The binder covers a surface made largely of loops, bordered by strand and helix and dotted with aromatic side chains, on an SCP domain-containing protein from oysters (Ostreidae).

The target sequence is: MNTNLCPFPVLFFLQVLTLCSGNYVQEHNAIRSMVDPPAANMKKLMYSRELESIAQQHASGCSFNHNDHRSRQSHVFSSVGENIFYGRKGDNITDAIEYWREQGDYYNIRTNECQLFKFCEYYTQVTWADSNYVGCGKSDCGENSFIVCNYASSITLNQRPYIPSRL

The starting design, an 81-residue minibinder, is: MRSRVADAPDENGQNFYQRMRRLADALRDSPSPARREIARYLERELDEIDALDAEGPSSVDDLQQRAQGAYSYAHFQLDQL

Co-folded model of the target and the binder:
């Protein structure tokens, strides 16, 4: 498990101590639990060391592009999805996840359509109900950061990411 | 030669090869030089995908993943403008 120190401040008034390791699995699951409309079938993502290793190795290459070999690199999973983020120096995995979540603003689950000329597939991967595992990595690449998350399983084109419980 | 990736199902507009082509067409004559450069990038990537498709060893799924990567990169570049 890739454990980072928690970036979130303790609430001043309540002095709540958040024992947070910068857990990107928890950040994904928070988004997945709060999708609107609510999901009937959303699985909780679990950490995968193999997917984290694949993601970190790819991030370290600083290609700023998808890993076309990611599924073949897994010994455990037959279908590996991928989200990437090309950020500025200092951006972290939390920033990447927020950027991917925001793509949902262009996505309509009723029609399963992304707005013309937009990109929504990083959002549909984050909210892909049938995914069970995630692993993420980050590298500094000069003035930029390259952040990669890999998922088991990948999205399926032309399929909704989850089954809405109420339409 | 018939493109396997272009002819893959496009229900709900999710074929990335076709989305790349539509985006490139929309940007090609933009008054913005930066947007025209993104169109040229997409056109080069479409040409590369066509060449790989014609060679034969790449699967349609691999070609779609490459198209998704190019399309997502183009959007990242547009977001920087």

The binder's helix 1 and the loop before it face the target loops that carry Phe117, Lys118, Phe119, Leu157 and Asn158. Its helix 3 runs past the target's Phe119 toward Tyr86 and Tyr99. Each candidate makes a change to the best binder so far, called the template, and is compared with it. Every gain, loss or tie described here, like every structure, is computed rather than measured.

## Candidate 1: Glu11Thr

Glu11Thr leaves the score about where it was. In the binder's loop, glutamate only grazes the target's Asn158, whereas threonine rests against it, and the binder's Asn12 gains contact with the target's Asn112 and Glu113. These additions bring no evident benefit, and the starting design remains the template.

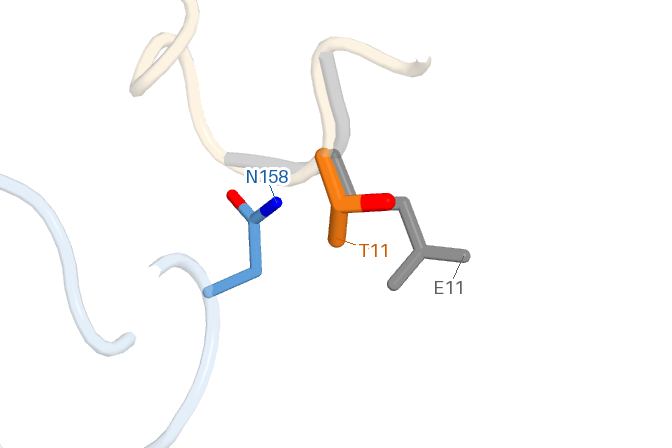
Glu11Thr beside the target's Asn158, with the old side chain gray, the new one orange and the target residue blue. Here and below, any dashes link polar atoms that lie close in one sampled model; the text counts only contacts that most of the models share.

## Candidate 2: Tyr71Trp

Tyr71Trp is far inferior by the score. The helix 3 tyrosine hydrogen-bonds to the backbone of the target's Lys118 and lies against Phe119. With tryptophan, the binder cannot be placed reliably. The larger ring, lacking the hydroxyl, may be unable to reproduce that fit, and tyrosine stays.

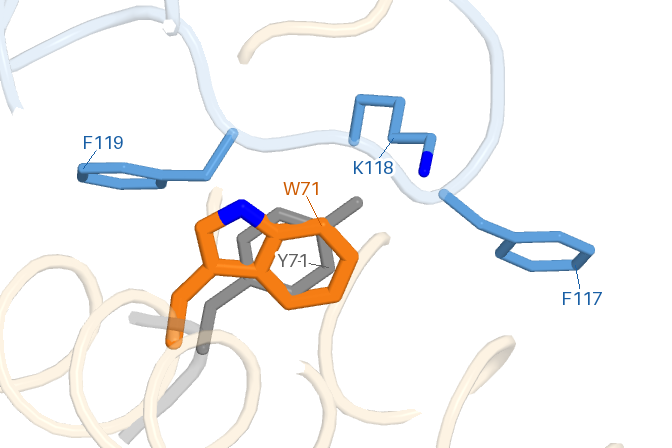
Tyr71Trp with the target's Phe117, Lys118 and Phe119.

## Candidate 3: Phe16Leu

With Phe16Leu, the design scores as greatly inferior. The helix 1 phenylalanine touches the target's Phe119, Glu121 and Leu157, linking separate stretches of chain. The leucine version yields no dependable model of the complex, so it is only an inference that a smaller side chain cannot span them. Phenylalanine is retained.

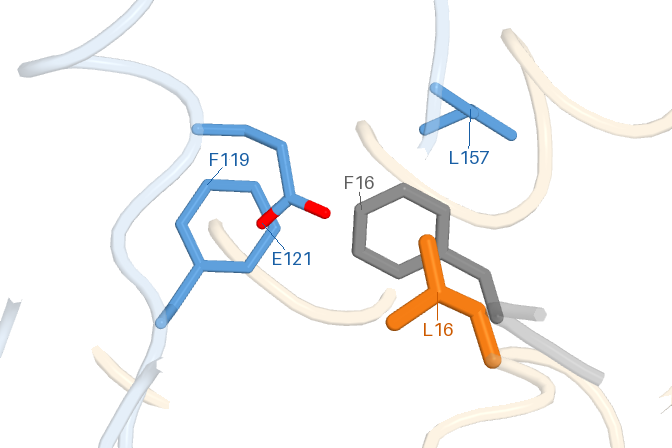
Phe16Leu among the target's Phe119, Glu121 and Leu157.

## Candidate 4: His75Val

His75Val is far superior by the score and enters the template. On helix 3, valine keeps histidine's packing against the target's Lys118 and Phe119 but gives up a hydrogen bond to the Phe117 backbone. The binder's Tyr73 now meets the target's Tyr86, and the binder's Asp79 forms a salt bridge with Lys118. In the binder's loop, Gln14 trades hydrogen bonds to the target backbone at Asn112 and Asn158 for contact with Leu157. A compact, nonpolar side chain may let the helix settle more favorably, outweighing the lost bonds.

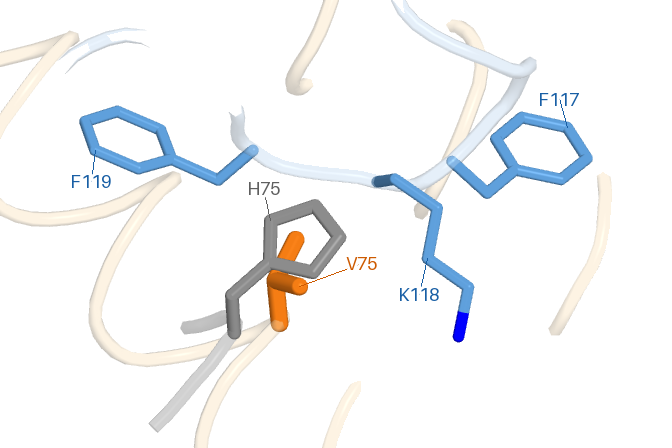
His75Val with the target's Phe117, Lys118 and Phe119.

## Candidate 5: Phe76Met

By the score, Phe76Met is superior, and it is carried forward. Phenylalanine at this helix 3 position contacts the target's Tyr86 and Tyr99; methionine holds both and adds Phe85, perhaps because a flexible chain follows the surface better than a rigid ring. The binder's Asp79 gains packing with Tyr99, and its Gln80 hydrogen-bonds to the Tyr86 backbone, although its Gln14 leaves the target's Leu157.

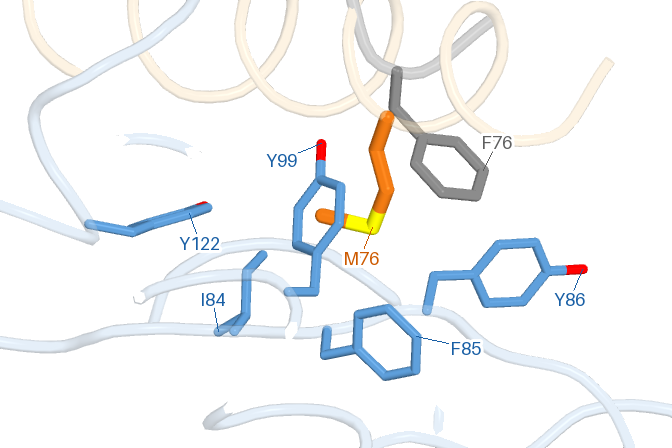
Phe76Met among the target's Ile84, Phe85, Tyr86, Tyr99 and Tyr122.

## Candidate 6: Phe16Ile

Phe16Ile gives a far inferior score and is dropped. Isoleucine still touches the target's Phe119 but misses Glu121 and Leu157, and the binder's Val75 loses contact with the target's Lys118. Together with the leucine result, this suggests that being hydrophobic is insufficient here, and that the ring's reach and flat shape matter.

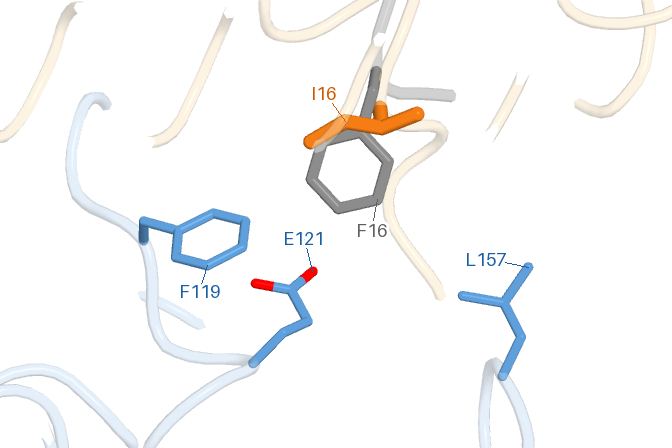
Phe16Ile beside the target's Phe119, Glu121 and Leu157.

## Candidate 7: Asp79Ser

Asp79Ser is inferior to the template by the score. Near the end of helix 3, aspartate packs against and hydrogen-bonds to the target's Tyr99 while pairing with the charge of Lys118. Serine, shorter and neutral, scarcely reaches Tyr99. A new contact between the binder's Tyr71 and the target's Phe117 apparently fails to compensate, and aspartate stays.

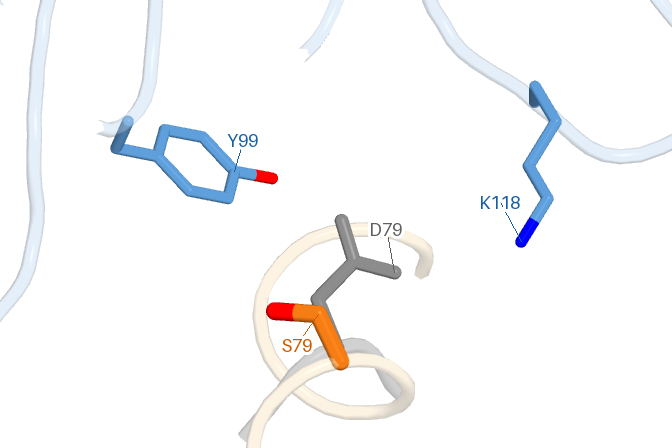
Asp79Ser with the target's Tyr99 and Lys118.

## Candidate 8: Gln68Phe

Gln68Phe earns a superior score and joins His75Val + Phe76Met in the template. Glutamine on helix 3 contacts only the target's Phe119, while phenylalanine also lies against His66 and Glu121. The gain probably comes from a broad, nonpolar ring covering more surface beside the target's own rings.

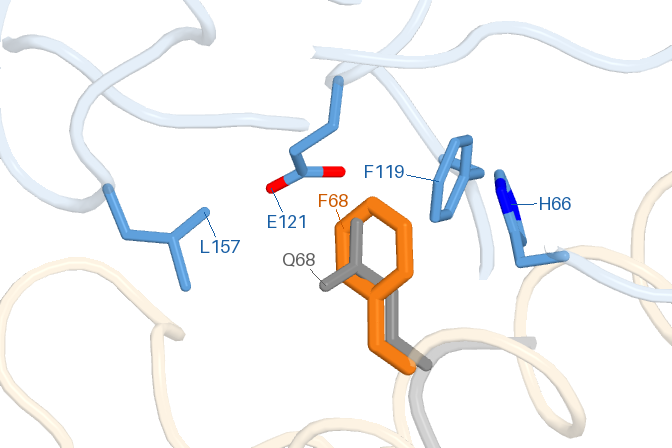
Gln68Phe among the target's His66, Phe119, Glu121 and Leu157.

## Candidate 9: Gln77Lys

Gln77Lys is about level with the template by the score. Lysine leans from helix 3 onto the target's Tyr86, which glutamine merely brushes. The closer contact brings no clear advantage, and the change is not kept.

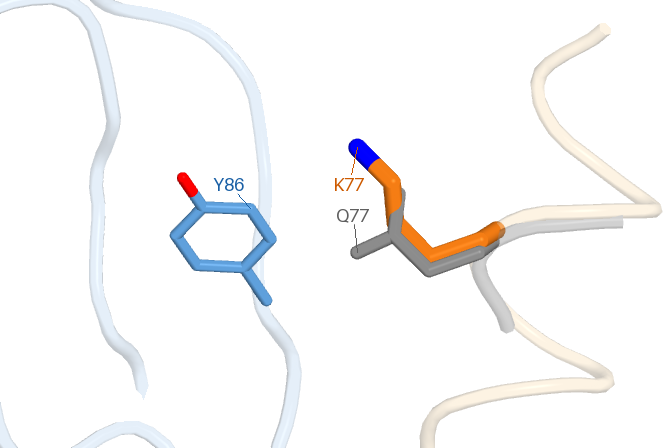
Gln77Lys beside the target's Tyr86.

## Candidate 10: Ala26Trp

Ala26Trp makes little difference to the score. Both side chains contact the target's Phe117 from helix 1. The much larger tryptophan finds no additional partner, which may explain the tie, and alanine remains.

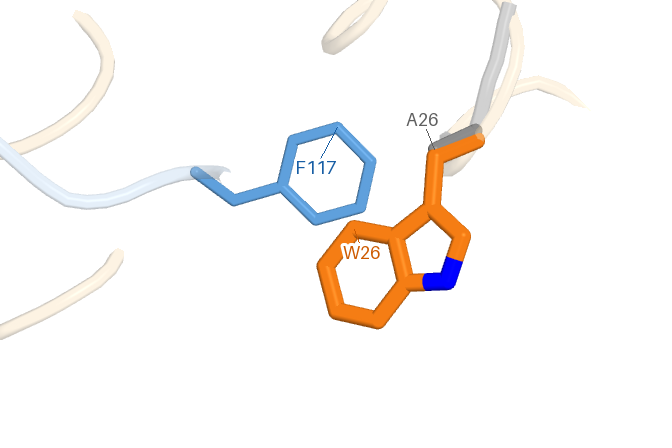
Ala26Trp next to the target's Phe117.

## Candidate 11: Arg19Tyr

The Arg19Tyr candidate is far inferior by the score and is set aside. From helix 1, arginine hydrogen-bonds to the backbone of the target's Lys118 and forms a salt bridge with Glu121; tyrosine makes no lasting contact. The binder's Tyr71 gains the target's Phe117, but the binder's Phe16 loses the target's Phe119, and hydrogen bonds from the binder's Asn12 and Ser72 to the target's Asn158 and Tyr122 disappear. Such scattered losses suggest that arginine helps position the whole binder.

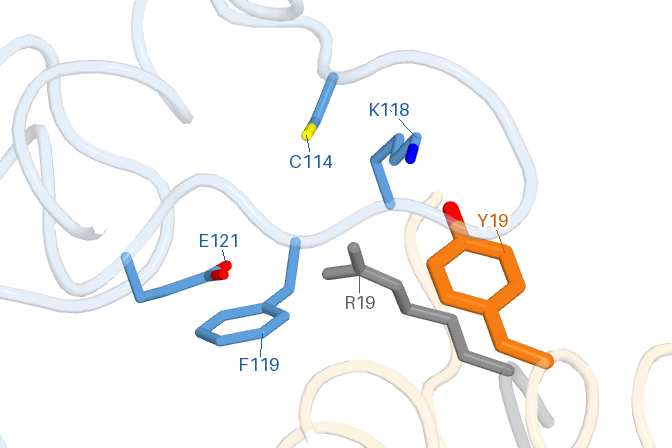
Arg19Tyr with the target's Cys114, Lys118, Phe119 and Glu121.

## Candidate 12: Ala26Arg

By the score, Ala26Arg is neither superior nor inferior. Arginine rests on the target's Phe117, as alanine does, and its charge picks up no partner on the target. The template is unchanged.

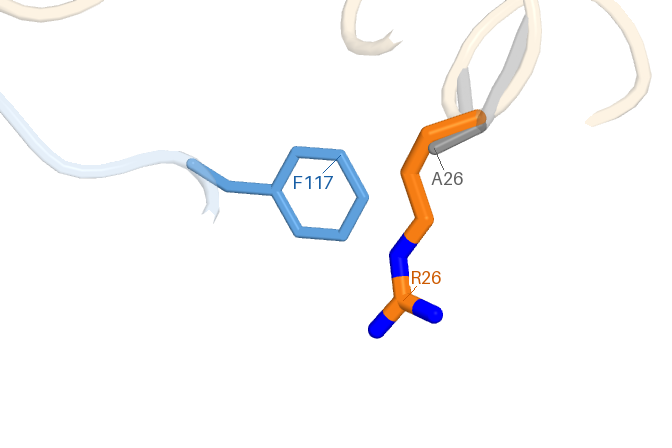
Ala26Arg beside the target's Phe117.

## Candidate 13: Met76Leu

Met76Leu scores as inferior, so methionine stays. Both residues touch the target's Phe85, Tyr86 and Tyr99, and the contacts alone do not explain the difference. Unbranched methionine may fit this patch more closely than either branched leucine or the original phenylalanine.

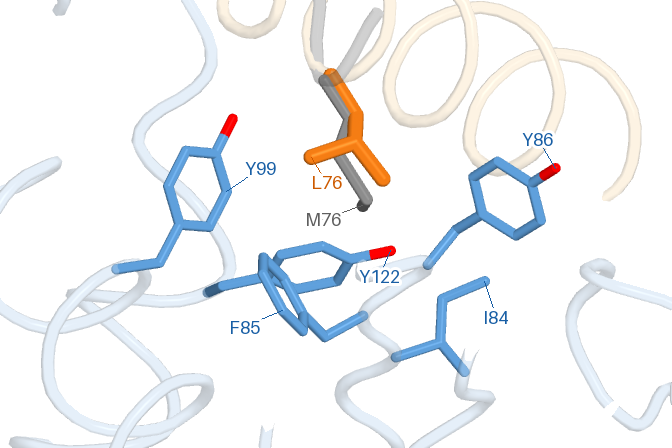
Met76Leu among the target's Ile84, Phe85, Tyr86, Tyr99 and Tyr122.

## Candidate 14: Arg19Glu

Arg19Glu is inferior by a wide margin in the score and is discarded. Glutamate only skims the target's Leu116, forfeiting the bonds to Lys118 and Glu121. The binder's Asn12 also loses its hydrogen bond to the target's Asn158, and the binder's Tyr71 its packing with Lys118. Repulsion from Glu121 may contribute, but neutral tyrosine also fares badly, so the loss of arginine's interactions is the likelier shared cause.

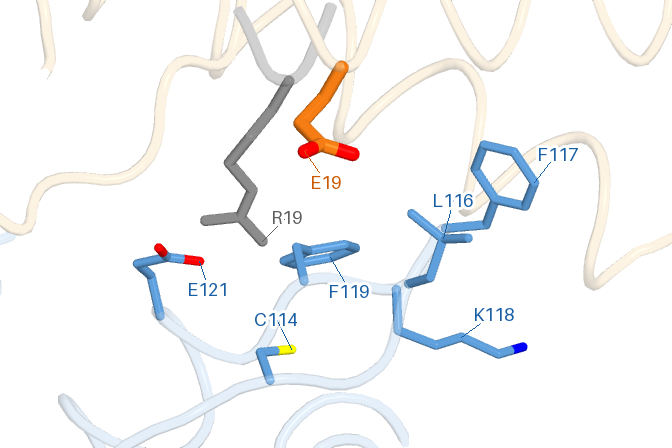
Arg19Glu with the target's Cys114, Leu116, Phe117, Lys118, Phe119 and Glu121.

## Candidate 15: Phe16Trp

For Phe16Trp, the score is inferior to the template's. Tryptophan keeps the target's Phe119 and Glu121 but loses Leu157. Although the binder's Tyr71 gains the target's Phe117, the binder's Arg19 loses both its hydrogen bond and its salt bridge. The bulkier ring seems to preserve part of phenylalanine's role while disturbing its neighbor, and phenylalanine is kept.

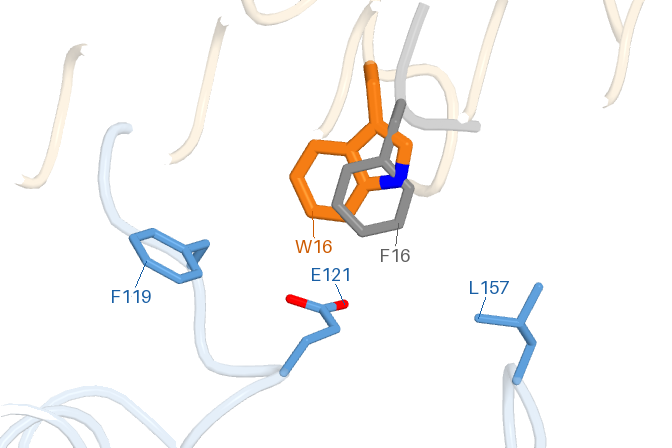
Phe16Trp beside the target's Phe119, Glu121 and Leu157.

## Candidate 16: Gln65Asn

Gln65Asn is roughly neutral by the score and is not adopted. The helix 3 glutamine hardly reaches the target's Asp68, and the shorter asparagine has no consistent partner. The hydrogen bond from the binder's Asn12 to the target's Asn158 also goes, at no apparent cost.

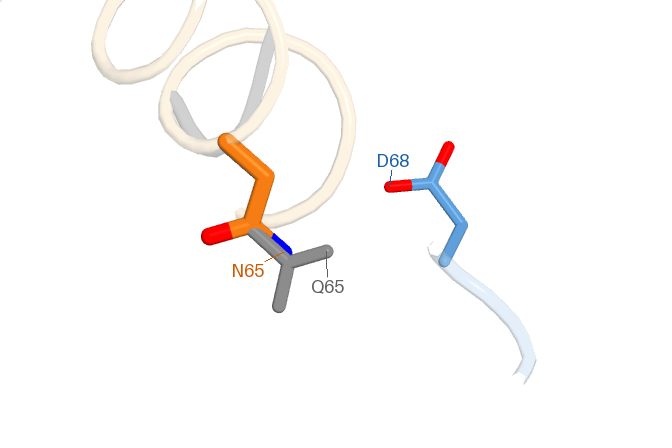
Gln65Asn with the target's Asp68.

## Candidate 17: Gln80Arg

Gln80Arg scores on a par with the template. At the end of helix 3, glutamine hydrogen-bonds to the backbone of the target's Tyr86. Arginine instead lies against the target's Arg88 and makes a backbone hydrogen bond with it. Bringing like charges together may offset these new contacts, and glutamine remains.

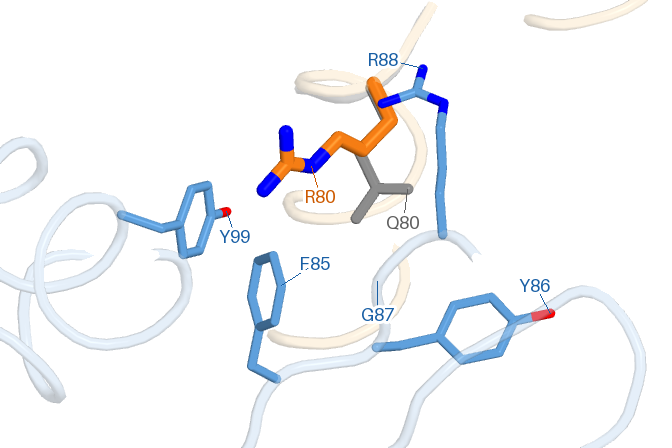
Gln80Arg among the target's Phe85, Tyr86, Gly87, Arg88 and Tyr99.

## Candidate 18: Ala26Ser

With Ala26Ser, the score is essentially unchanged, and alanine stays. Small, polar serine keeps the contact with the target's Phe117, as tryptophan and arginine do, suggesting that this contact depends little on the side chain.

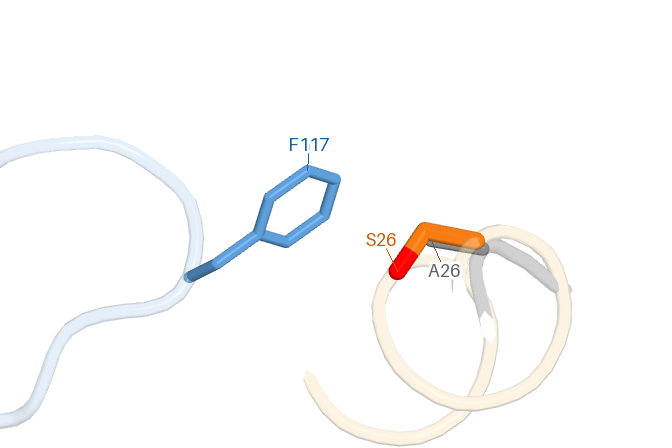
Ala26Ser next to the target's Phe117.

## The resulting design

The best design overall carries His75Val + Phe76Met + Gln68Phe, all on helix 3. It is far superior to the start by the score, and its interface is predicted with confidence.

Its sequence is: MRSRVADAPDENGQNFYQRMRRLADALRDSPSPARREIARYLERELDEIDALDAEGPSSVDDLQQRAFGAYSYAVMQLDQL

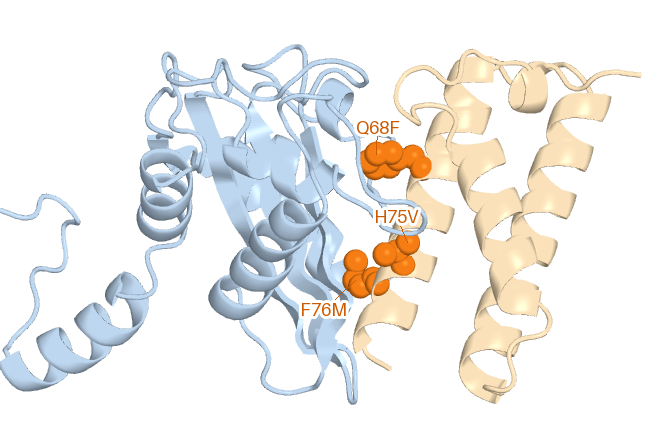
The final complex, with the target pale blue, the binder pale orange and the side chains changed by His75Val + Phe76Met + Gln68Phe as orange spheres.

The predictions favor a binder that surrounds the target's Phe119 with nonpolar side chains and hydrogen-bonds to the adjacent Lys118 backbone. On binder helix 1, that means phenylalanine at 16 and arginine at 19, the latter also pairing with the target's Glu121. On helix 3, it means an aromatic phenylalanine at 68, tyrosine at 71 and a compact valine at 75. Farther along, flexible methionine at 76 suits the target's Phe85, Tyr86 and Tyr99, and aspartate at 79 supplies a hydrogen bond to Tyr99.

The same predictions argue against branched aliphatic residues at binder positions 16 and 76, tryptophan at 16 or 71, removing the arginine at 19, and trimming 79 to serine. The changes tried at binder positions 11, 26, 65, 77 and 80 matter little, even where they add a contact.